Designing a minibinder against an Aerosticca soli host attachment protein

The target is the host attachment protein of Aerosticca soli: MWFLVADNGRARVVEYRLPDKAWQEVACFDNPDAHLPVHEIARDRPPRVDESAAPGHHAIEPHTTPREKTAQQFARQLSDFLLKAAQENRYDKLVLVSPPRFLGVLREHLDEACKARLWDELQHDYTTLTFEELRDRLAKLELKF

The site consists of an exposed strand with neighbouring helices and loops. The starting binder has 69 residues: NNDDELKRIRVTLYFEDWDGGREERAMVLVGTAEEVKREARRLAREALAELRRAEPDKNWYYYFTLEEQ

The two are predicted to dock like this:
Amino acid sequence: MWFLVADNGRARVVEYRLPDKAWQEVACFDNPDAHLPVHEIARDRPPRVDESAAPGHHAIEPHTTPREKTAQQFARQLSDFLLKAAQENRYDKLVLVSPPRFLGVLREHLDEACKARLWDELQHDYTTLTFEELRDRLAKLELKF
Amino acid sequence: NNDDELKRIRVTLYFEDWDGGREERAMVLVGTAEEVKREARRLAREALAELRRAEPDKNWYYYFTLEEQ
């Protein structure tokens, strides 16, 4: 069983193995752009002057903010990792542990192979805990099964 | 438990971009689990900064894996 513990800035993958009841941290992810000012994550975008698109210059309002685009990119990175691990049979059950907004982004980007293994979703932000603290919190959830 | 125990941990740093660019670096770090993670993150962020400067048109990102020896 794998736990993805994530917010829009960091993620950690923790394995729980039966029958040994062994806990192991497997991977750590950072979203390096999560705390940058918006103009830096936009990456030197040219001014919105599109002389070929319309006769009057106008601002094209994005459907998502730059901060939302960064979170979606991070969710795709996490989805790709989880898909590869699923194809390698590294887990049979997946639990998502994330605050509500990023949890929604994760679900939108998970491949169907990952969703087929989805066991539970927990609305917690545990990304900054030590491994021992995280294990103790997750073990309490495991005992309810 | 083992959080204060010194461990030998094989760390693999992965660097990827959306256009299929990939680089990895493997090493063994010695320290507590938290010290090893902190050092691995520091090394990965330094290497990421170098990659992004050298190839500013790419979306380089990183993760790392941990395997206790």

All structures and outcomes here are computed, not measured. Each design mutates the reference, the best binder so far. Residues belong to the binder unless marked as the target's.

The p.Arg41Glu/p.Tyr62Phe/p.Thr65Asp design's predicted affinity drops sharply. In the reference, Arg41 on helix 1 forms a salt bridge with target Asp30, and Tyr62 on strand 3 hydrogen-bonds to it. The variant cannot be placed reliably, so repulsion between the new acids and the target is only a guess.

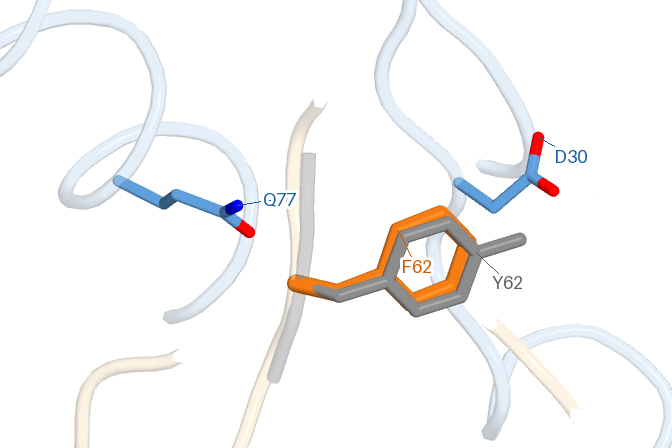
p.Tyr62Phe overlaid on the reference pose beside target Asp30 and Gln77, with the old side chain gray, the new orange and target residues blue. Here and below, any dashes link polar atoms that lie close in one sampled model; the description keeps to bonds found in a majority of the models.

With p.Lys37Tyr/p.Thr65Tyr, the modelled complex weakens greatly. Tyr37 hydrogen-bonds to target Arg10 but gives up lysine's salt bridge to target Glu25. Tyr65 rests against target Phe81 while Tyr63 loses that contact, so the added rings may displace more than they contribute.

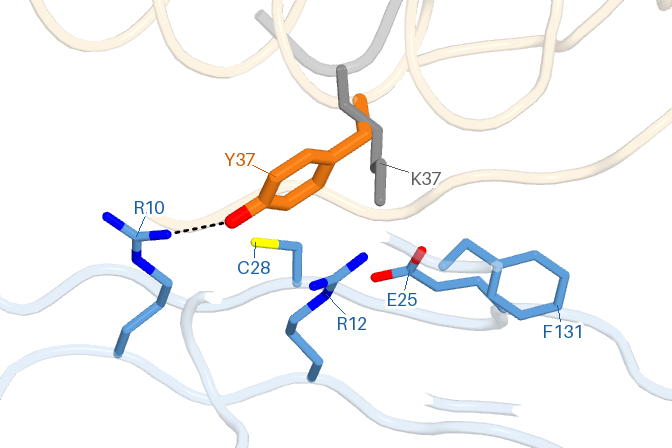
p.Lys37Tyr among target Arg10, Arg12, Glu25 and Cys28.

Computed against the reference, p.Trp18Arg/p.Glu34Asp/p.Phe64Trp is strongly negative for binding. Arg18 puts positive charge beside target Arg76, and the shorter Asp34 loses the hydrogen bond to the backbone of target Phe131. Either could outweigh Trp64's added packing against target Asp30.

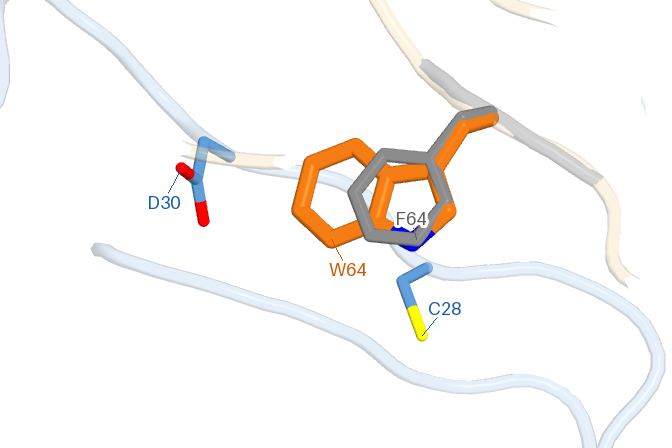
p.Phe64Trp beside target Cys28 and Asp30.

The p.Ala47Ile/p.Leu48His/p.Tyr63Phe design's predicted affinity increases, making it the new reference. His48 still lies against target Pro32, Phe63 still meets target Phe29 and Phe81, and Ile47 makes no lasting target contact. Asp3 gains a salt bridge to target Arg135, but that also appeared in the double tyrosine design, so the contacts leave the gain largely unexplained.

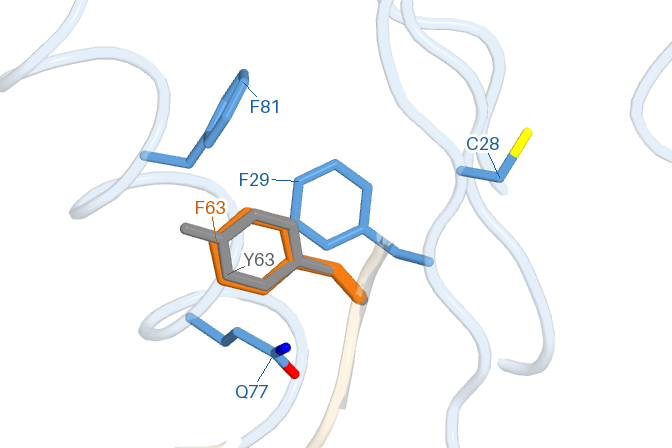
p.Tyr63Phe beside target Phe29, Gln77 and Phe81.

Owing to p.Arg45Gln/p.Arg52Asp, the complex is predicted to weaken markedly. Helix 1 loses salt bridges from Arg45 to target Asp30 and from Arg52 to target Asp33 and Asp44. This acidic patch probably needs long, positive partners.

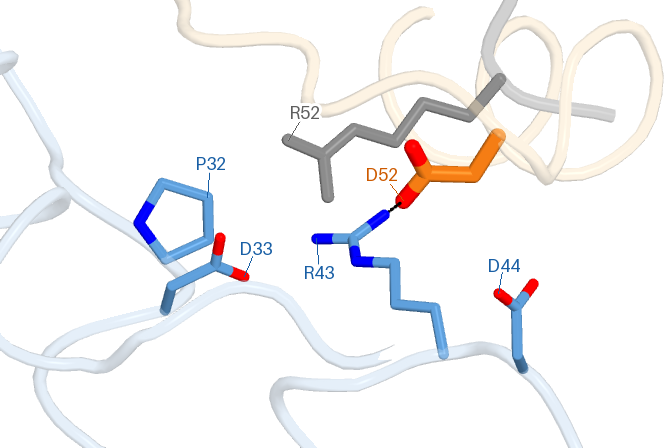
p.Arg52Asp near target Asp33, Arg43 and Asp44.

For p.Arg52Phe/p.Asp57Phe/p.Leu66Phe, the computed effect on binding is very unfavorable. Phe57 reaches target Pro62, Phe66 spreads along target Glu25 to Cys28, and the binder shifts. Arg52's salt bridges disappear again, and extra hydrophobic contact apparently does not compensate.

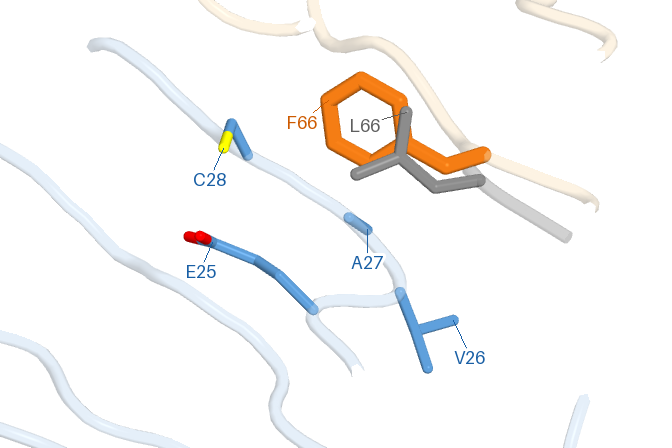
p.Leu66Phe along target Glu25 to Cys28.

The p.Glu34Asp/p.Arg45Gly/p.Glu68Arg design's expected affinity falls steeply. Asp34 only grazes target Phe131, and Gly45 cannot pair with target Asp30. Glycine may also loosen the helix, while position 68 stays peripheral.

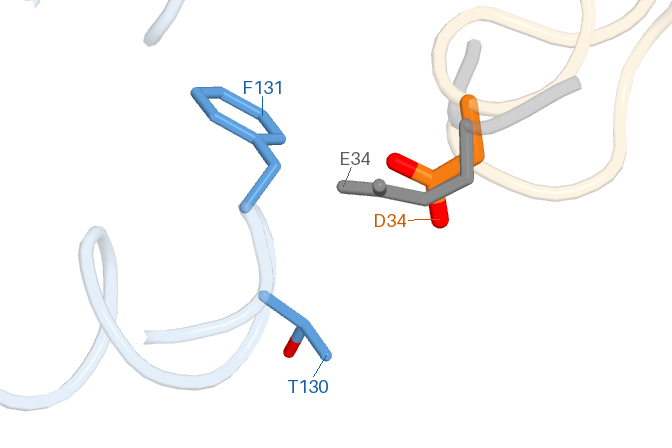
p.Glu34Asp beside target Thr130 and Phe131.

With p.Asn59Tyr/p.Phe64Leu, the modelled complex becomes much weaker. Tyr59 gains a hydrogen bond to target Asp33, and Leu64 keeps the backbone pairing with target Cys28. The cost may be indirect, since Trp18 leaves target Gln77 and Glu34 loses its bond to target Phe131.

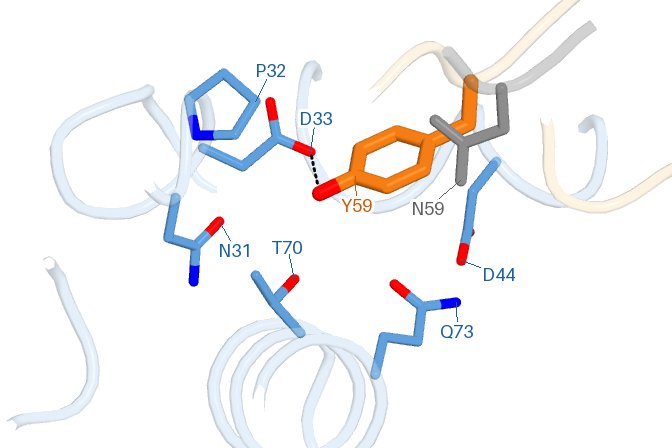
p.Asn59Tyr near target Asp33, Asp44 and Gln73.

Against the reference, p.Trp18His/p.Tyr62Arg/p.Phe64Ile computes as far worse for binding. The smaller His18 loses packing against target Arg76 and Gln77, while Ile64 preserves the strand pairing. Arg62 forms a salt bridge with target Asp30 as Arg45 loses its own, seemingly a poor return for tyrosine's packing and hydrogen bonds.

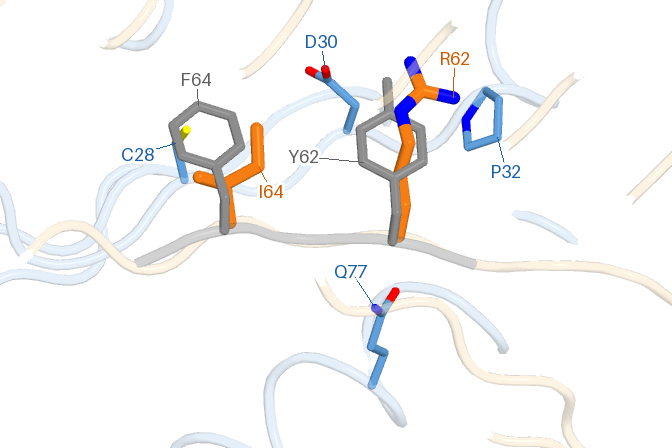
p.Tyr62Arg/p.Phe64Ile beside target Cys28, Asp30 and Gln77.

The p.Glu34Arg/p.Lys37Arg/p.Phe64Leu design's predicted affinity decreases. Arg34 lacks the bond to target Phe131, and Arg37 pairs with target Glu132 instead of target Glu25. The binder repositions, and Arg41 picks up target Glu25, which may soften the loss.

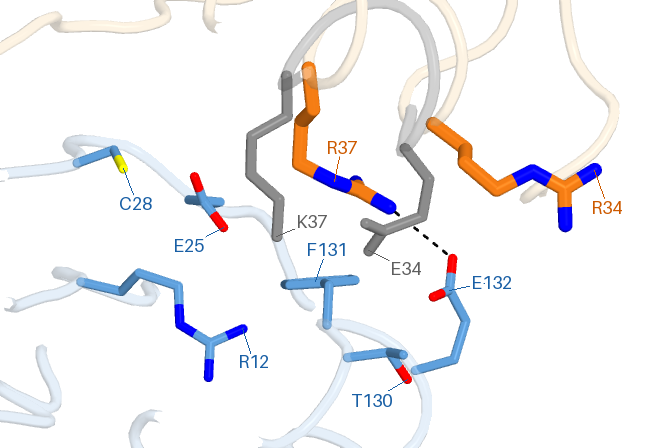
p.Glu34Arg/p.Lys37Arg near target Glu25, Phe131 and Glu132.

Owing to p.Arg41Ser/p.Tyr62Phe/p.Glu67Asp, the modelled complex weakens. Phe62 still leans on target Asp30, but that acid loses both the tyrosine's hydrogen bond and Arg41's salt bridge. These seem likelier causes than position 67, which only brushes target Gln24.

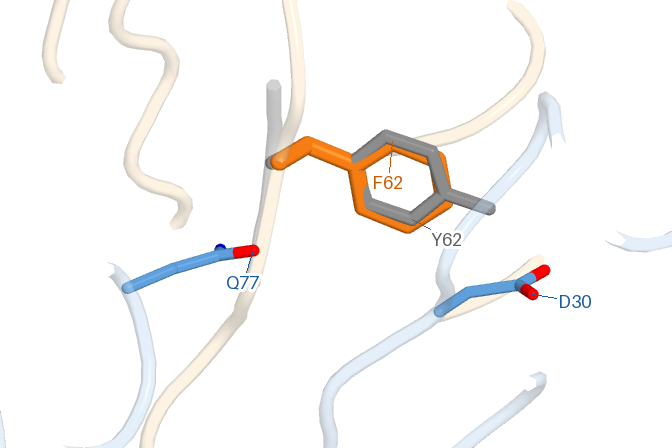
p.Tyr62Phe beside target Asp30 and Gln77.

For p.Asp3Asn/p.Glu34Leu/p.Pro56Leu, the computed outcome is strongly negative for binding. Asn3 replaces a like-charge approach to target Glu132 with a hydrogen bond, but gives up the salt bridge to target Arg135. Neither leucine engages the target, so losing Glu34's bond is again a suspect.

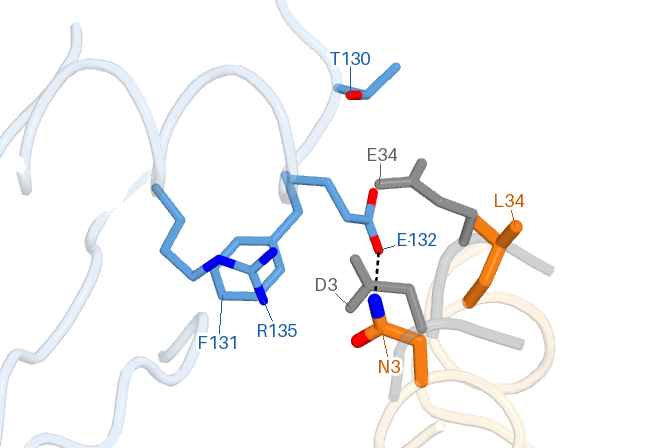
p.Asp3Asn/p.Glu34Leu near target Phe131, Glu132 and Arg135.

The p.Asp3Gln/p.Leu66Met/p.Glu68Ser design's predicted affinity decreases greatly. Met66 retains the backbone pairing with target Val26, and Ser68 remains marginal. Gln3 hardly meets target Glu132 and Glu34 loses its bond to target Phe131, suggesting that this end of the interface loosens.

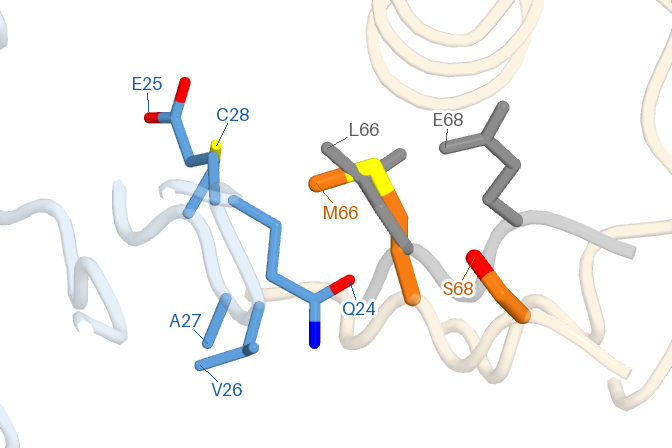
p.Leu66Met/p.Glu68Ser along target Gln24 to Cys28.

With p.Asn1Ser/p.Asp17Asn, the modelled complex strengthens, and both mutations join the reference. Ser1 hydrogen-bonds to target Glu132, where Asn1 only skimmed target Arg135. Asn17 has no stable target contact, though removing an acid may suit this site. Elsewhere, Asn59 gains a hydrogen bond to target Gln73, while Asp3 loses its salt bridge, which therefore looks dispensable.

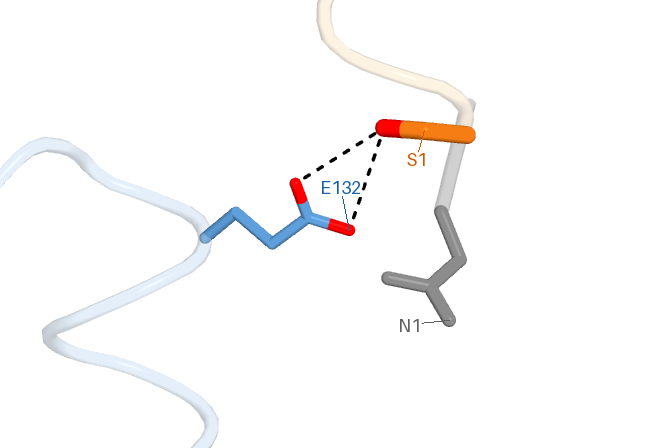
p.Asn1Ser beside target Glu132, with the old binder overlaid on the new pose.

Computed against this reference, p.Trp60Phe/p.Tyr62Phe/p.Glu68Gly is very unfavorable for binding. Phe62 keeps its packing but loses the hydroxyl bond to target Asp30 and the backbone bond to target Gln77. Positions 60 and 68 scarcely contact the target, although they could affect the binder's fold.

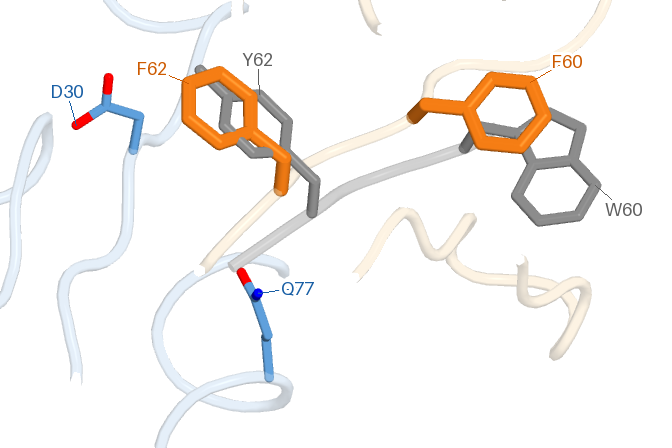
p.Trp60Phe/p.Tyr62Phe with target Asp30 and Gln77.

The p.Asp3Ser/p.Ala33His/p.Tyr61His design's predicted affinity increases, and these mutations are kept. Ser3 hydrogen-bonds to target Glu132 instead of placing an acid beside it. His33 reaches where alanine did not, hydrogen-bonding to target Glu25 and resting against target Phe131. His61 preserves the packing against target Gln77. Charge relief and the new contacts plausibly both help, but neither is isolated.

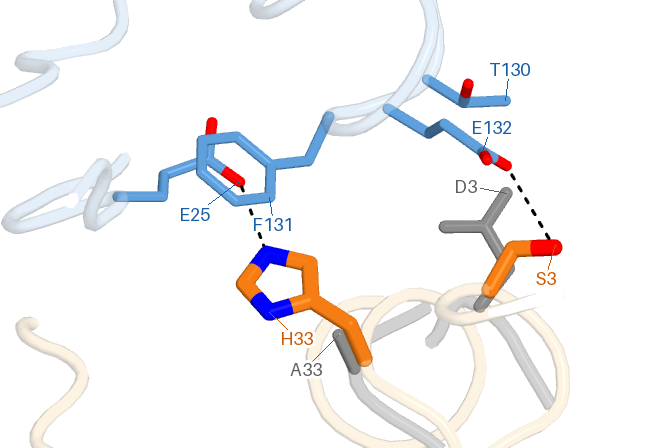
p.Asp3Ser/p.Ala33His near target Glu25, Phe131 and Glu132.

That design is the best overall, with predicted binding far better than the start: SNSDELKRIRVTLYFENWDGGREERAMVLVGTHEEVKREARRLAREIHAELRRAEPDKNWHYFFTLEEQ

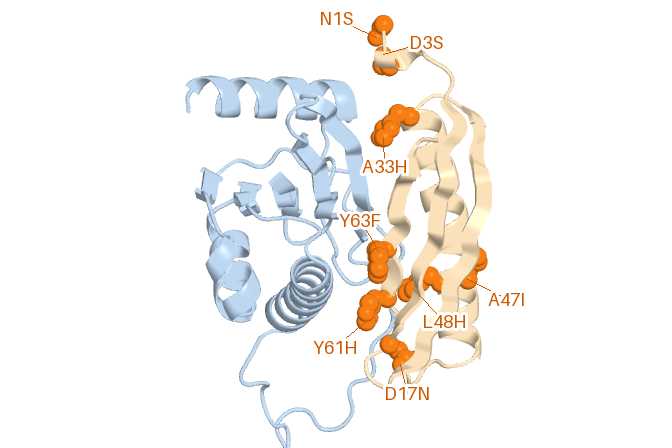
The final complex, with the target pale blue, the binder pale orange and side chains differing from the start as orange spheres.

The predictions favor a binder strand that pairs with target Cys28 and Val26 through the backbones of Phe64 and Leu66, with aromatic Phe63 against target Phe29 and Phe81. They favor positive side chains along helix 1: Lys37 for target Glu25, Arg41 and Arg45 for target Asp30, and Arg52 for target Asp33. Tyr62 supplies a hydroxyl for target Asp30, Glu34 has the length to reach the backbone of target Phe131, and Trp18 offers a broad ring to target Arg76 and Gln77. At the edge, the better models have small, neutral hydrogen-bonding residues near target Glu132 and histidine at position 33.

The predictions argue against stripping the helix's positive charges, replacing Glu34 or Tyr62, and trading salt bridges for aromatic bulk. Because every design changes several residues, each of these single-position preferences remains an inference.